# Designing a minibinder for a WYL domain-containing protein

The target is a WYL domain-containing protein from the Terrabacteria group.

Target sequence: MSDPKVELARQVFKALWEAGPQGLDRDALAHALGVGDREMREAVELCAKLSARPSVAGAKPEVVGFDPMTRRYHIANSPEQADRIMAYALSYIRSSLERVLAYREARTLRWGDSEMPQTIQQALFEAENSMRRWR

Starting binder sequence: NAKKALKDYEEFKKTPEYEKAKKELKKIIKELKKENGTVSLAEVLVSLYQETGFGGSLSPKMQSFIFAIAFDLLYVRDV

Predicted structure:
């Protein structure tokens, strides 16, 4: 069945495809899609997930995302550009995990660990392990 | 405008032109994989343009439909 989010992801890919190696800045991509910045970023995320893992064996995967060097969105044209896109995405994840771990620390100092839901405790444990593996 | 594009594509999927294009794109994907071991979206679209009447003067809307089918065949799981 068709999905509006998949349609936006297709439009992301098409716009970046047509733009070629120079890609599109944030405003140009959002304009091409006819959506706001948040919806554009969500569409890029889905586009990246779909194109990185093709549904057909032998289909060439793509790395789609933001390159902080160009300040534009691209379908990566080189392994170096793919690495910059990946590193940028990782830096965002690390920032978010650092914030969540700060929340846990503040929660512990203020109210202790009692009554913390097990699902949150497990997620915090996994987040901390991920941070250690990346450093 | 994603809502209009999606609606137009869903209507196109009901037409014989959709089935013809989908069948041709599937054939091209299979042939390229057999010949090269891999297949890219660029190779699929170029091959379709060269092999069929789709390589003539296509409207922007039809070009968008063809792109959507090729994208779906390569990247979207059909469940």
């Amino acid at each position: 069945m068709s999905d509006p989010k998949v349609e936006l992801a297709r439009q992301v890919f098409k716009a970046l495809w047509e733009a070629g190696p120079q890609g599109l800045d944030r405003d140009a991509l959002a304009h091409a899609l006819g959506v706001g910045d948040r919806e554009m970023r969500e569409a890029v995320e889905l586009c990246a997930k779909l194109s990185a893992r093709p549904s057909v064996a032998g289909a060439k995967p793509e790395v789609v995302g933001f390159d902080p060097m160009t300040r534009r969105y691209h379908i990566a044209n080189s392994p170096e550009q793919a690495d910059r896109i990946m590193a940028y995405a990782l830096s965002y994840i690390r920032s978010s995990l650092e914030r969540v771990l700060a929340y846990r620390e503040a929660r512990t100092l203020r109210w202790g660990d009692s009554e913390m839901p097990q699902t949150i405790q497990q997620a915090l444990f996994e987040a901390e392990n991920s941070m250690r593996r990346w450093r | 405008n994603a809502k209009k594009a999606l609606k137009d594509y869903e209507e196109f999927k009901k037409t014989p032109e959709y089935e013809k294009a989908k069948k041709e794109l599937k054939k091209i994907i299979k042939e390229l994989k057999k010949e090269n071991g891999t297949v890219s979206l660029a190779e699929v679209l170029v091959s379709l343009y060269q092999e069929t009447g789709f390589g003539g003067s296509l409207s922007p809307k039809m070009q968008s439909f063809i792109f959507a089918i090729a994208f779906d065949l390569l990247y979207v799981r059909d469940v």

All structures and outcomes here are computed rather than measured, and real binding may differ.

## 1. Arg77Gly

Does Arg77Gly in the binder damage binding to the target? It doesn't; predicted binding holds about steady.

Arg77, in the binder's tail, only grazes target Ser55, while glycine hydrogen-bonds to it through the backbone. Elsewhere, binder Ala5 and Tyr75 each give up a contact. The long, charged side chain appears dispensable, but the starting sequence remains the working design.

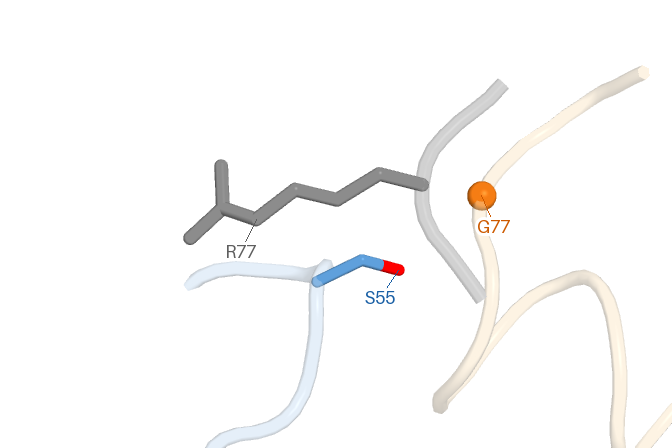
Arg77Gly beside target Ser55, with the old side chain in gray, the new residue in orange and the target in blue. Here and below, any dashes link polar atoms that lie close in one sampled model; some don't hold up in repeat predictions, and the text doesn't count them.

## 2. Phe71Trp

Does Phe71Trp send binding up, down or neither? Up, according to the prediction.

Phe71, on the binder's fourth helix, rests against target Arg10, Phe13 and Leu50. Tryptophan keeps these partners and also reaches target Ala9, although binder Ala2 and Ala5 lose their packing. The larger ring probably covers this mostly nonpolar patch more fully. Trp71 enters the working design.

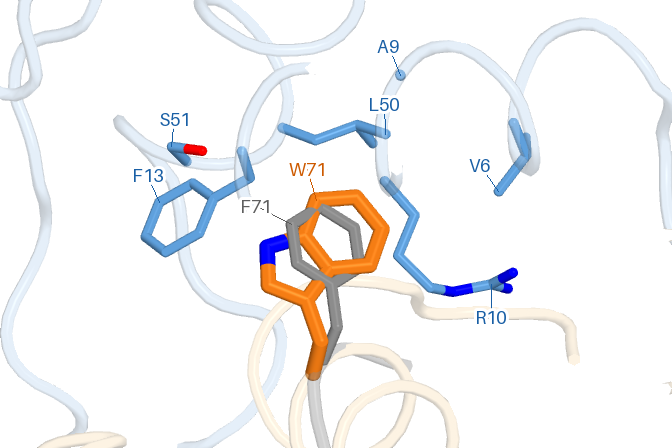
Phe71Trp among target Val6, Ala9, Arg10, Phe13, Leu50 and Ser51.

## 3. Leu6Phe, Leu41Ser, Leu45Phe and Arg77Glu

Do these four substitutions make the association less stable? Yes, it is predicted to become far less stable.

Leu41, on the binder's third helix, lies against target Phe13 and Trp17. Serine loses the tryptophan and hydrogen-bonds to target Glu62. Binder Phe45 now meets both rings, Phe6 adds target Asp3, and the Glu77 backbone bonds to target Ser55. A small polar residue beside the aromatic patch may cost more than these gains return, though no substitution is tested alone.

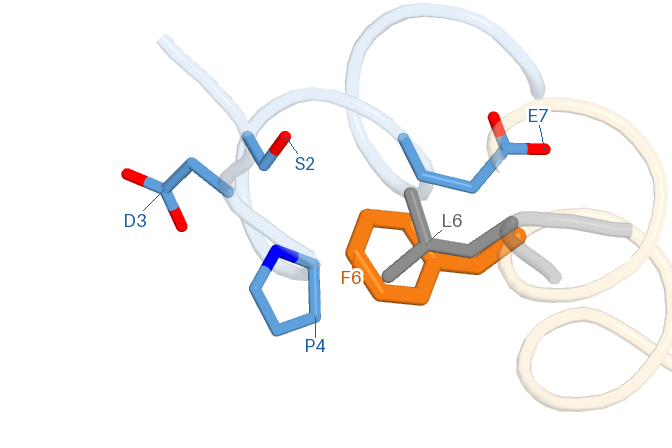
Leu6Phe beside target Ser2, Asp3, Pro4 and Glu7.

## 4. Val39Thr and Ala68Tyr

Would Val39Thr with Ala68Tyr help or hurt the interaction? The pair is predicted to hurt it badly.

In a binder loop, Thr39 keeps valine's backbone hydrogen bonds to target Gly58 and Lys60 and its packing against Ala59. On the fourth helix, Tyr68 keeps target Arg10 and adds Lys14. Binder Glu10 and Lys13 lose contacts at the target's N-terminus, but the contacts hardly explain so large a drop. Partly burying threonine's hydroxyl is one possible cost.

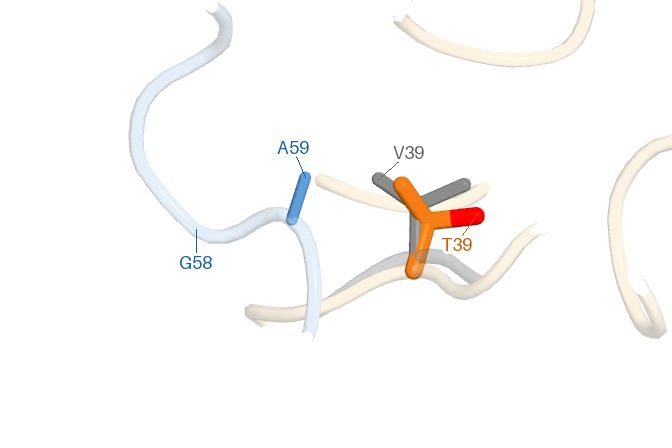
Val39Thr next to target Gly58 and Ala59.

## 5. Phe67His

How would you describe the impact of Phe67His on binding? Strongly negative, in the model.

From the binder's fourth helix, Phe67 touches target Phe13, Lys14 and Trp17. The smaller, more polar histidine loses Phe13. Binder Leu41 and Ala42 also lose target Trp17, though Leu45 picks it up. The phenyl ring seems to hold together a hydrophobic cluster shared by both proteins, and it stays.

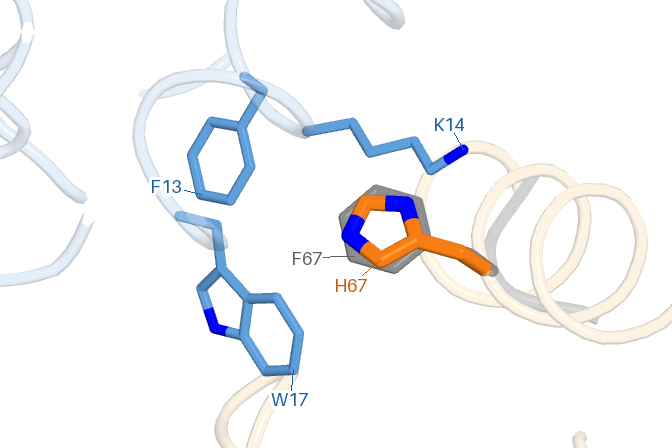
Phe67His with target Phe13, Lys14 and Trp17.

## 6. Glu10Ala, Lys33Val, Trp71Leu and Arg77Gly

Is complex formation favoured or disfavoured by this set? Neither; it is predicted to be about the same.

Binder Ala10 loses glutamate's hydrogen bonds to target Ser2, Val33 loses lysine's hold on target Val56 and Ala57, and Leu71 keeps only target Arg10 and Phe13. In return, the Gly77 backbone bonds to target Ser55, and binder Ala2 and Val76 gain packing. These gains may offset the losses, and leucine appears tolerable at position 71 in this company. The working design is unchanged.

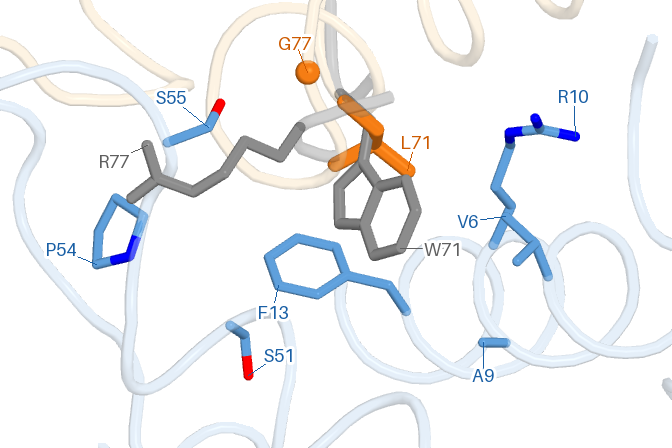
Trp71Leu and Arg77Gly with target residues including Ala9, Arg10, Phe13 and Ser55.

## 7. Val39Ala, Asp72His, Leu73Thr and Leu74His

Does this combination damage binding? It does; predicted binding suffers severely.

In the working design, Val39 pairs with the backbone of target Gly58 and Lys60, Asp72 forms a salt bridge with target Arg10, and the Leu73 and Leu74 backbones bond to target Ser55. The variant cannot be placed reliably, so its contacts are unknown. Losing both the charge and the nonpolar bulk may undermine these anchors.

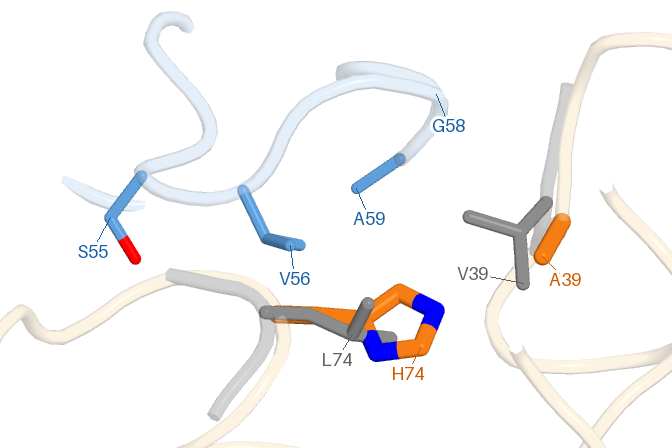
Leu74His and Val39Ala near target Ser55, Val56, Gly58 and Ala59.

## 8. Ile29Val and Asp78Tyr

Up, down or flat: where does binding go with Ile29Val and Asp78Tyr? Down, the model predicts.

Position 29, on the binder's second helix, only brushes target Val56 with either side chain, and tail position 78 has no lasting contact before or after. Binder Glu10 slips off target Met1, which explains little. A shorter residue at 29 might loosen the binder's own core.

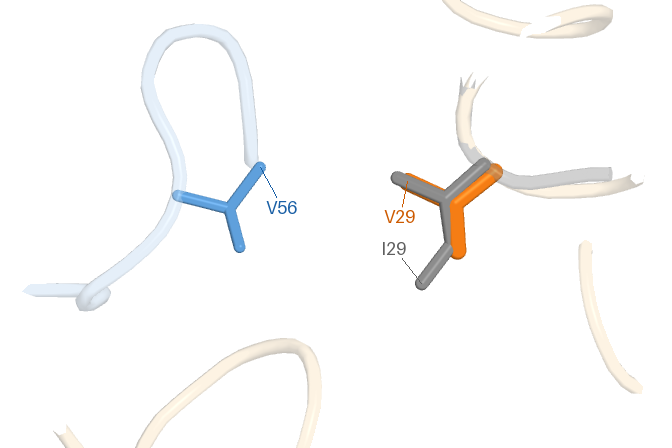
Ile29Val near target Val56.

## 9. Phe67Trp and Tyr75Thr

Do Phe67Trp and Tyr75Thr make the association less stable? Yes, the modelled association is much less stable.

Binder Trp67 retains phenylalanine's partners and adds target Arg10. At the end of the same helix, Tyr75 covers target Leu50, Ser51 and Pro54 and bonds to the Lys60 backbone. Threonine keeps only Leu50, while gaining a backbone bond to target Ser55. Losing that ring is a plausible cause, although crowding by Trp67 cannot be excluded.

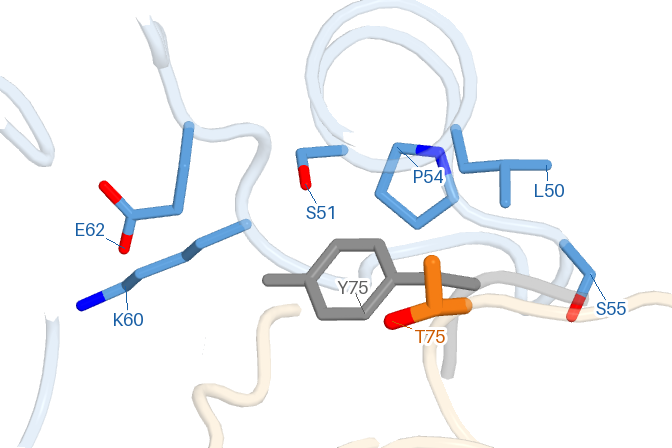
Tyr75Thr among target Leu50, Ser51, Pro54, Ser55, Lys60 and Glu62.

## 10. Leu74Asp

Would Leu74Asp help or hurt the interaction? It is expected to hurt a great deal.

Binder Leu74, on the fourth helix, holds target Ser55 through backbone hydrogen bonds, which aspartate could in principle also make. Yet the variant yields no dependable arrangement of the complex. Leucine probably sets the backbone in place through nonpolar packing, whereas aspartate is costly to bury and a poor helix former.

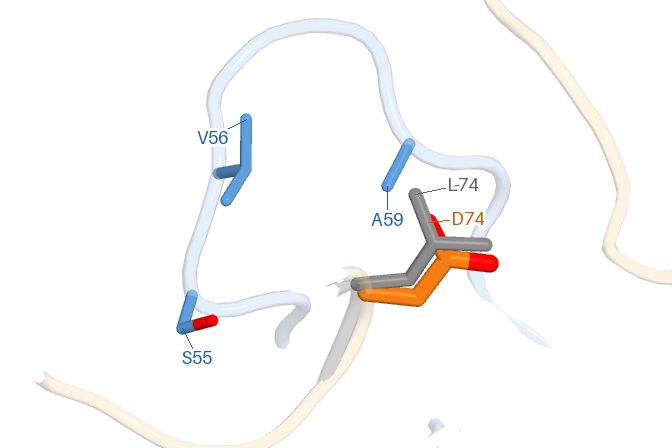
Leu74Asp near target Ser55, Val56 and Ala59.

## 11. Tyr9His, Thr38Asn, Leu41Ile and Leu74Lys

What impact would you expect from these four substitutions? The predicted effect on binding is sharply negative.

Before the change, binder Tyr9 meets target Arg10, Thr38 meets target Lys60, Leu41 meets target Phe13 and Trp17, and Leu74 bonds to target Ser55. Afterwards, the placement is too uncertain to read. Any of the four could contribute, but a charge at position 74 is suspect, since aspartate alone is so disruptive there.

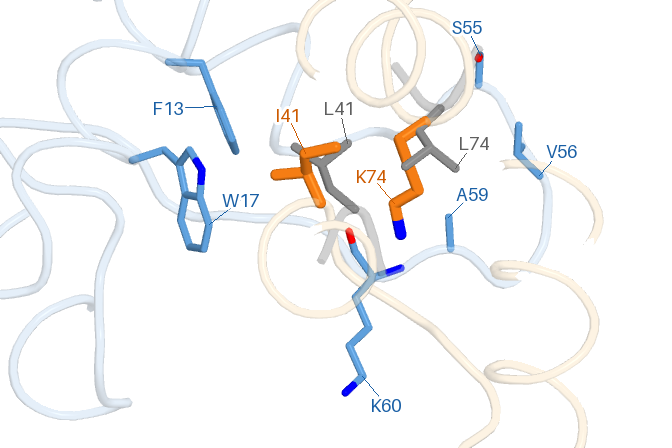
Leu74Lys and Leu41Ile with target residues including Phe13, Trp17, Ser55 and Val56.

## 12. Leu6Asn and Tyr75Phe

Is complex formation favoured or disfavoured by Leu6Asn and Tyr75Phe? Favoured, in the prediction.

On the binder's first helix, Leu6 lies against target Ser2, Pro4 and Glu7. Asparagine keeps Glu7 and hydrogen-bonds to target Arg10 and Gln11, a polar surface that seems suited to an amide. Binder Ala2 also gains target Gln11 and Leu33. Phe75 loses tyrosine's bond to target Lys60 but preserves the ring's packing, suggesting that the hydroxyl is expendable. Neither substitution can take sole credit, and both join the working design.

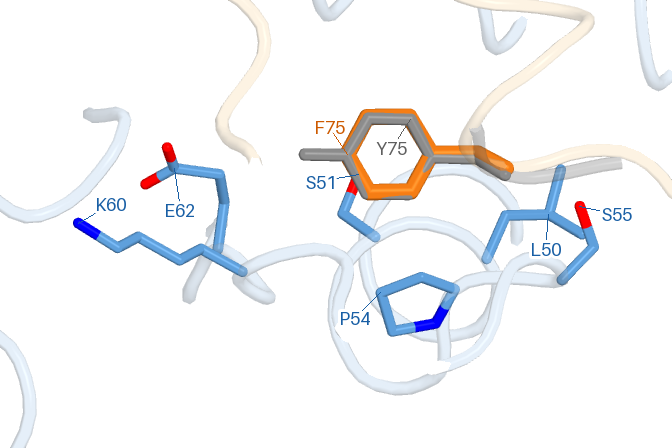
Tyr75Phe with target residues including Leu50, Ser51, Pro54 and Lys60.

## 13. Asn1His, Lys33Ile, Thr38Ile and Leu41Ala

Do these substitutions damage binding to the target? They do; computed binding falls steeply.

Binder Ala41 makes backbone bonds to target Lys60 and Glu62 but loses leucine's contact with target Phe13 and Trp17. Binder Ile33 trades target Val56 and Ala57 for Gly58 and Ala59, Ile38 adds target Gly58, and His1 finds no stable partner. As in design 3, shrinking position 41 accompanies a large loss, hinting that its bulk matters.

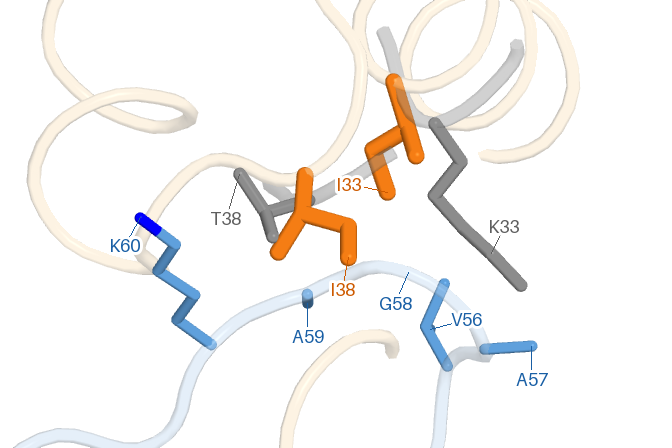
Lys33Ile and Thr38Ile along target Val56 to Lys60, with the old binder laid onto the new pose.

## 14. Asn6Phe, Glu10Asp, Glu43Asp and Phe75Gln

Is binding up, down or flat with this set? It is predicted to be far down.

The replaced binder residues all touch the target: Asn6 bonds to target Arg10 and Gln11, Glu10 to target Ser2, Glu43 pairs with target Lys60, and Phe75 covers the patch around target Leu50. The variant has no trustworthy placement to compare. Removing the ring at 75 echoes design 9, though losing asparagine's hydrogen bonds may also count.

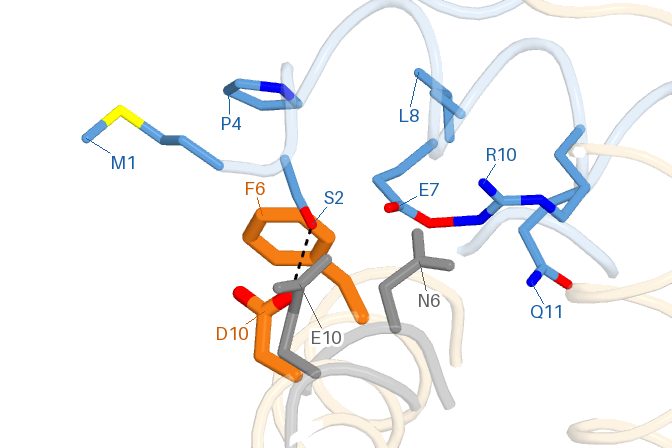
Asn6Phe and Glu10Asp with target residues including Ser2, Glu7, Arg10 and Gln11.

## 15. Glu43Gln

Does Glu43Gln make the association less stable? No, predicted stability is about the same.

Glu43, on the binder's third helix, forms a salt bridge with target Lys60, while neutral glutamine makes no persistent contact. The bridge seems to add little, as is common when water competes for both charges. The working design keeps Glu43.

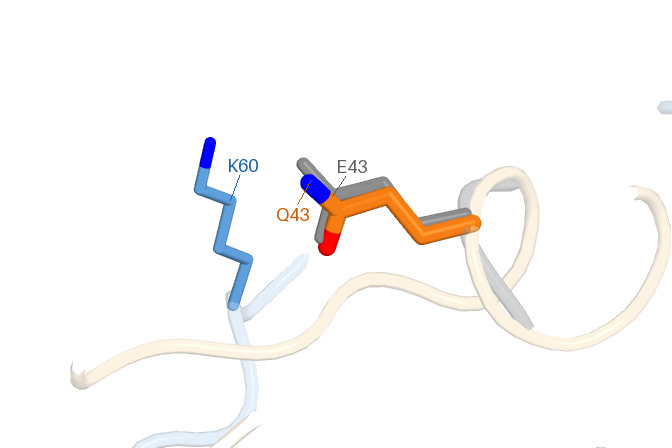
Glu43Gln near target Lys60.

## 16. Val46Lys, Leu48Ala, Gln50Lys and Ala68Tyr

Would these four substitutions help or hurt the interaction? They are predicted to help.

Positions 46, 48 and 50, on the binder's third helix, do not consistently touch the target before or after. Ala68 meets only target Arg10, whereas tyrosine extends along Arg10, Gln11 and Lys14 and hydrogen-bonds to Gln11. Binder Trp71 also regains target Ala9. Tyr68 offers the most visible explanation, though the others could act through the fold or overall charge. Its presence here also casts suspicion on Val39Thr in design 4. All four are carried forward.

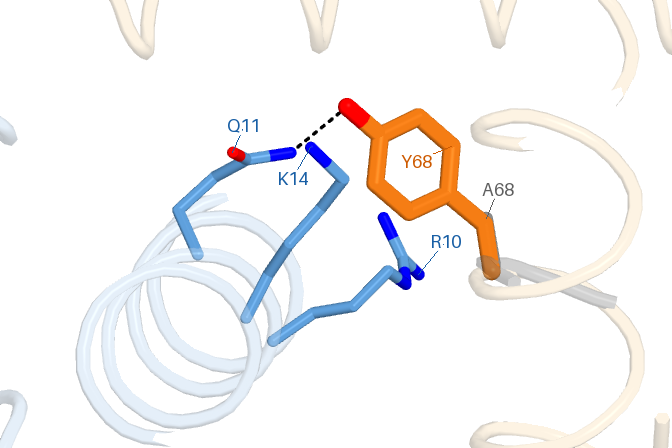
Ala68Tyr against target Arg10, Gln11 and Lys14.

## 17. Glu10Ile

How would you describe the impact of Glu10Ile on binding? Negligible, going by the prediction.

On the binder's first helix, Glu10 hydrogen-bonds to target Ser2 but sits near the like charge of target Glu7. Isoleucine only skims Glu7. Losing the bond and relieving the repulsion may roughly cancel, and the working design stays as it is.

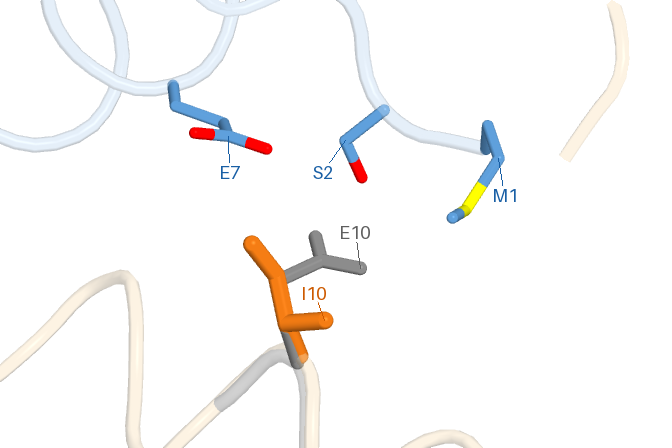
Glu10Ile near target Met1, Ser2 and Glu7.

## What this target wants from a binder

Design 16 is the best overall, with predicted binding far better than at the start and a confidently modelled interface. It carries Leu6Asn, Val46Lys, Leu48Ala, Gln50Lys, Ala68Tyr, Phe71Trp and Tyr75Phe.

Final binder sequence: NAKKANKDYEEFKKTPEYEKAKKELKKIIKELKKENGTVSLAEVLKSAYKETGFGGSLSPKMQSFIFYIAWDLLFVRDV

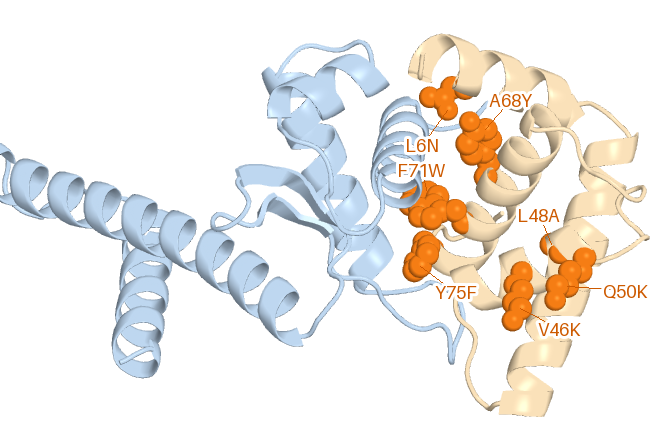
The final complex, with the target in pale blue, the binder in pale orange and the side chains that differ from the start as orange spheres.

The predictions favour an aromatic face on the binder's fourth helix: Phe67 against target Phe13 and Trp17, tryptophan over phenylalanine at 71 near target Ala9 and Leu50, and a ring at 75 beside target Pro54. Binder Leu41 completes this nonpolar centre. Binder Val39 and Leu74 grip the target loop from Ser55 to Lys60 through backbone hydrogen bonds, apparently supported by their hydrophobic side chains. At the rim, the favoured designs offer hydrogen bonds to target Gln11 from Asn6 and Tyr68, although each arrives with other substitutions.

The model tolerates glycine at binder position 77, glutamine at 43 and isoleucine at 10, so those charges appear optional. It most clearly disfavours histidine at 67 and aspartate at 74. On the less direct evidence of combined substitutions, it also favours avoiding small residues at 41, small or polar ones at 39, other polar ones at 74, and loss of the ring at 75.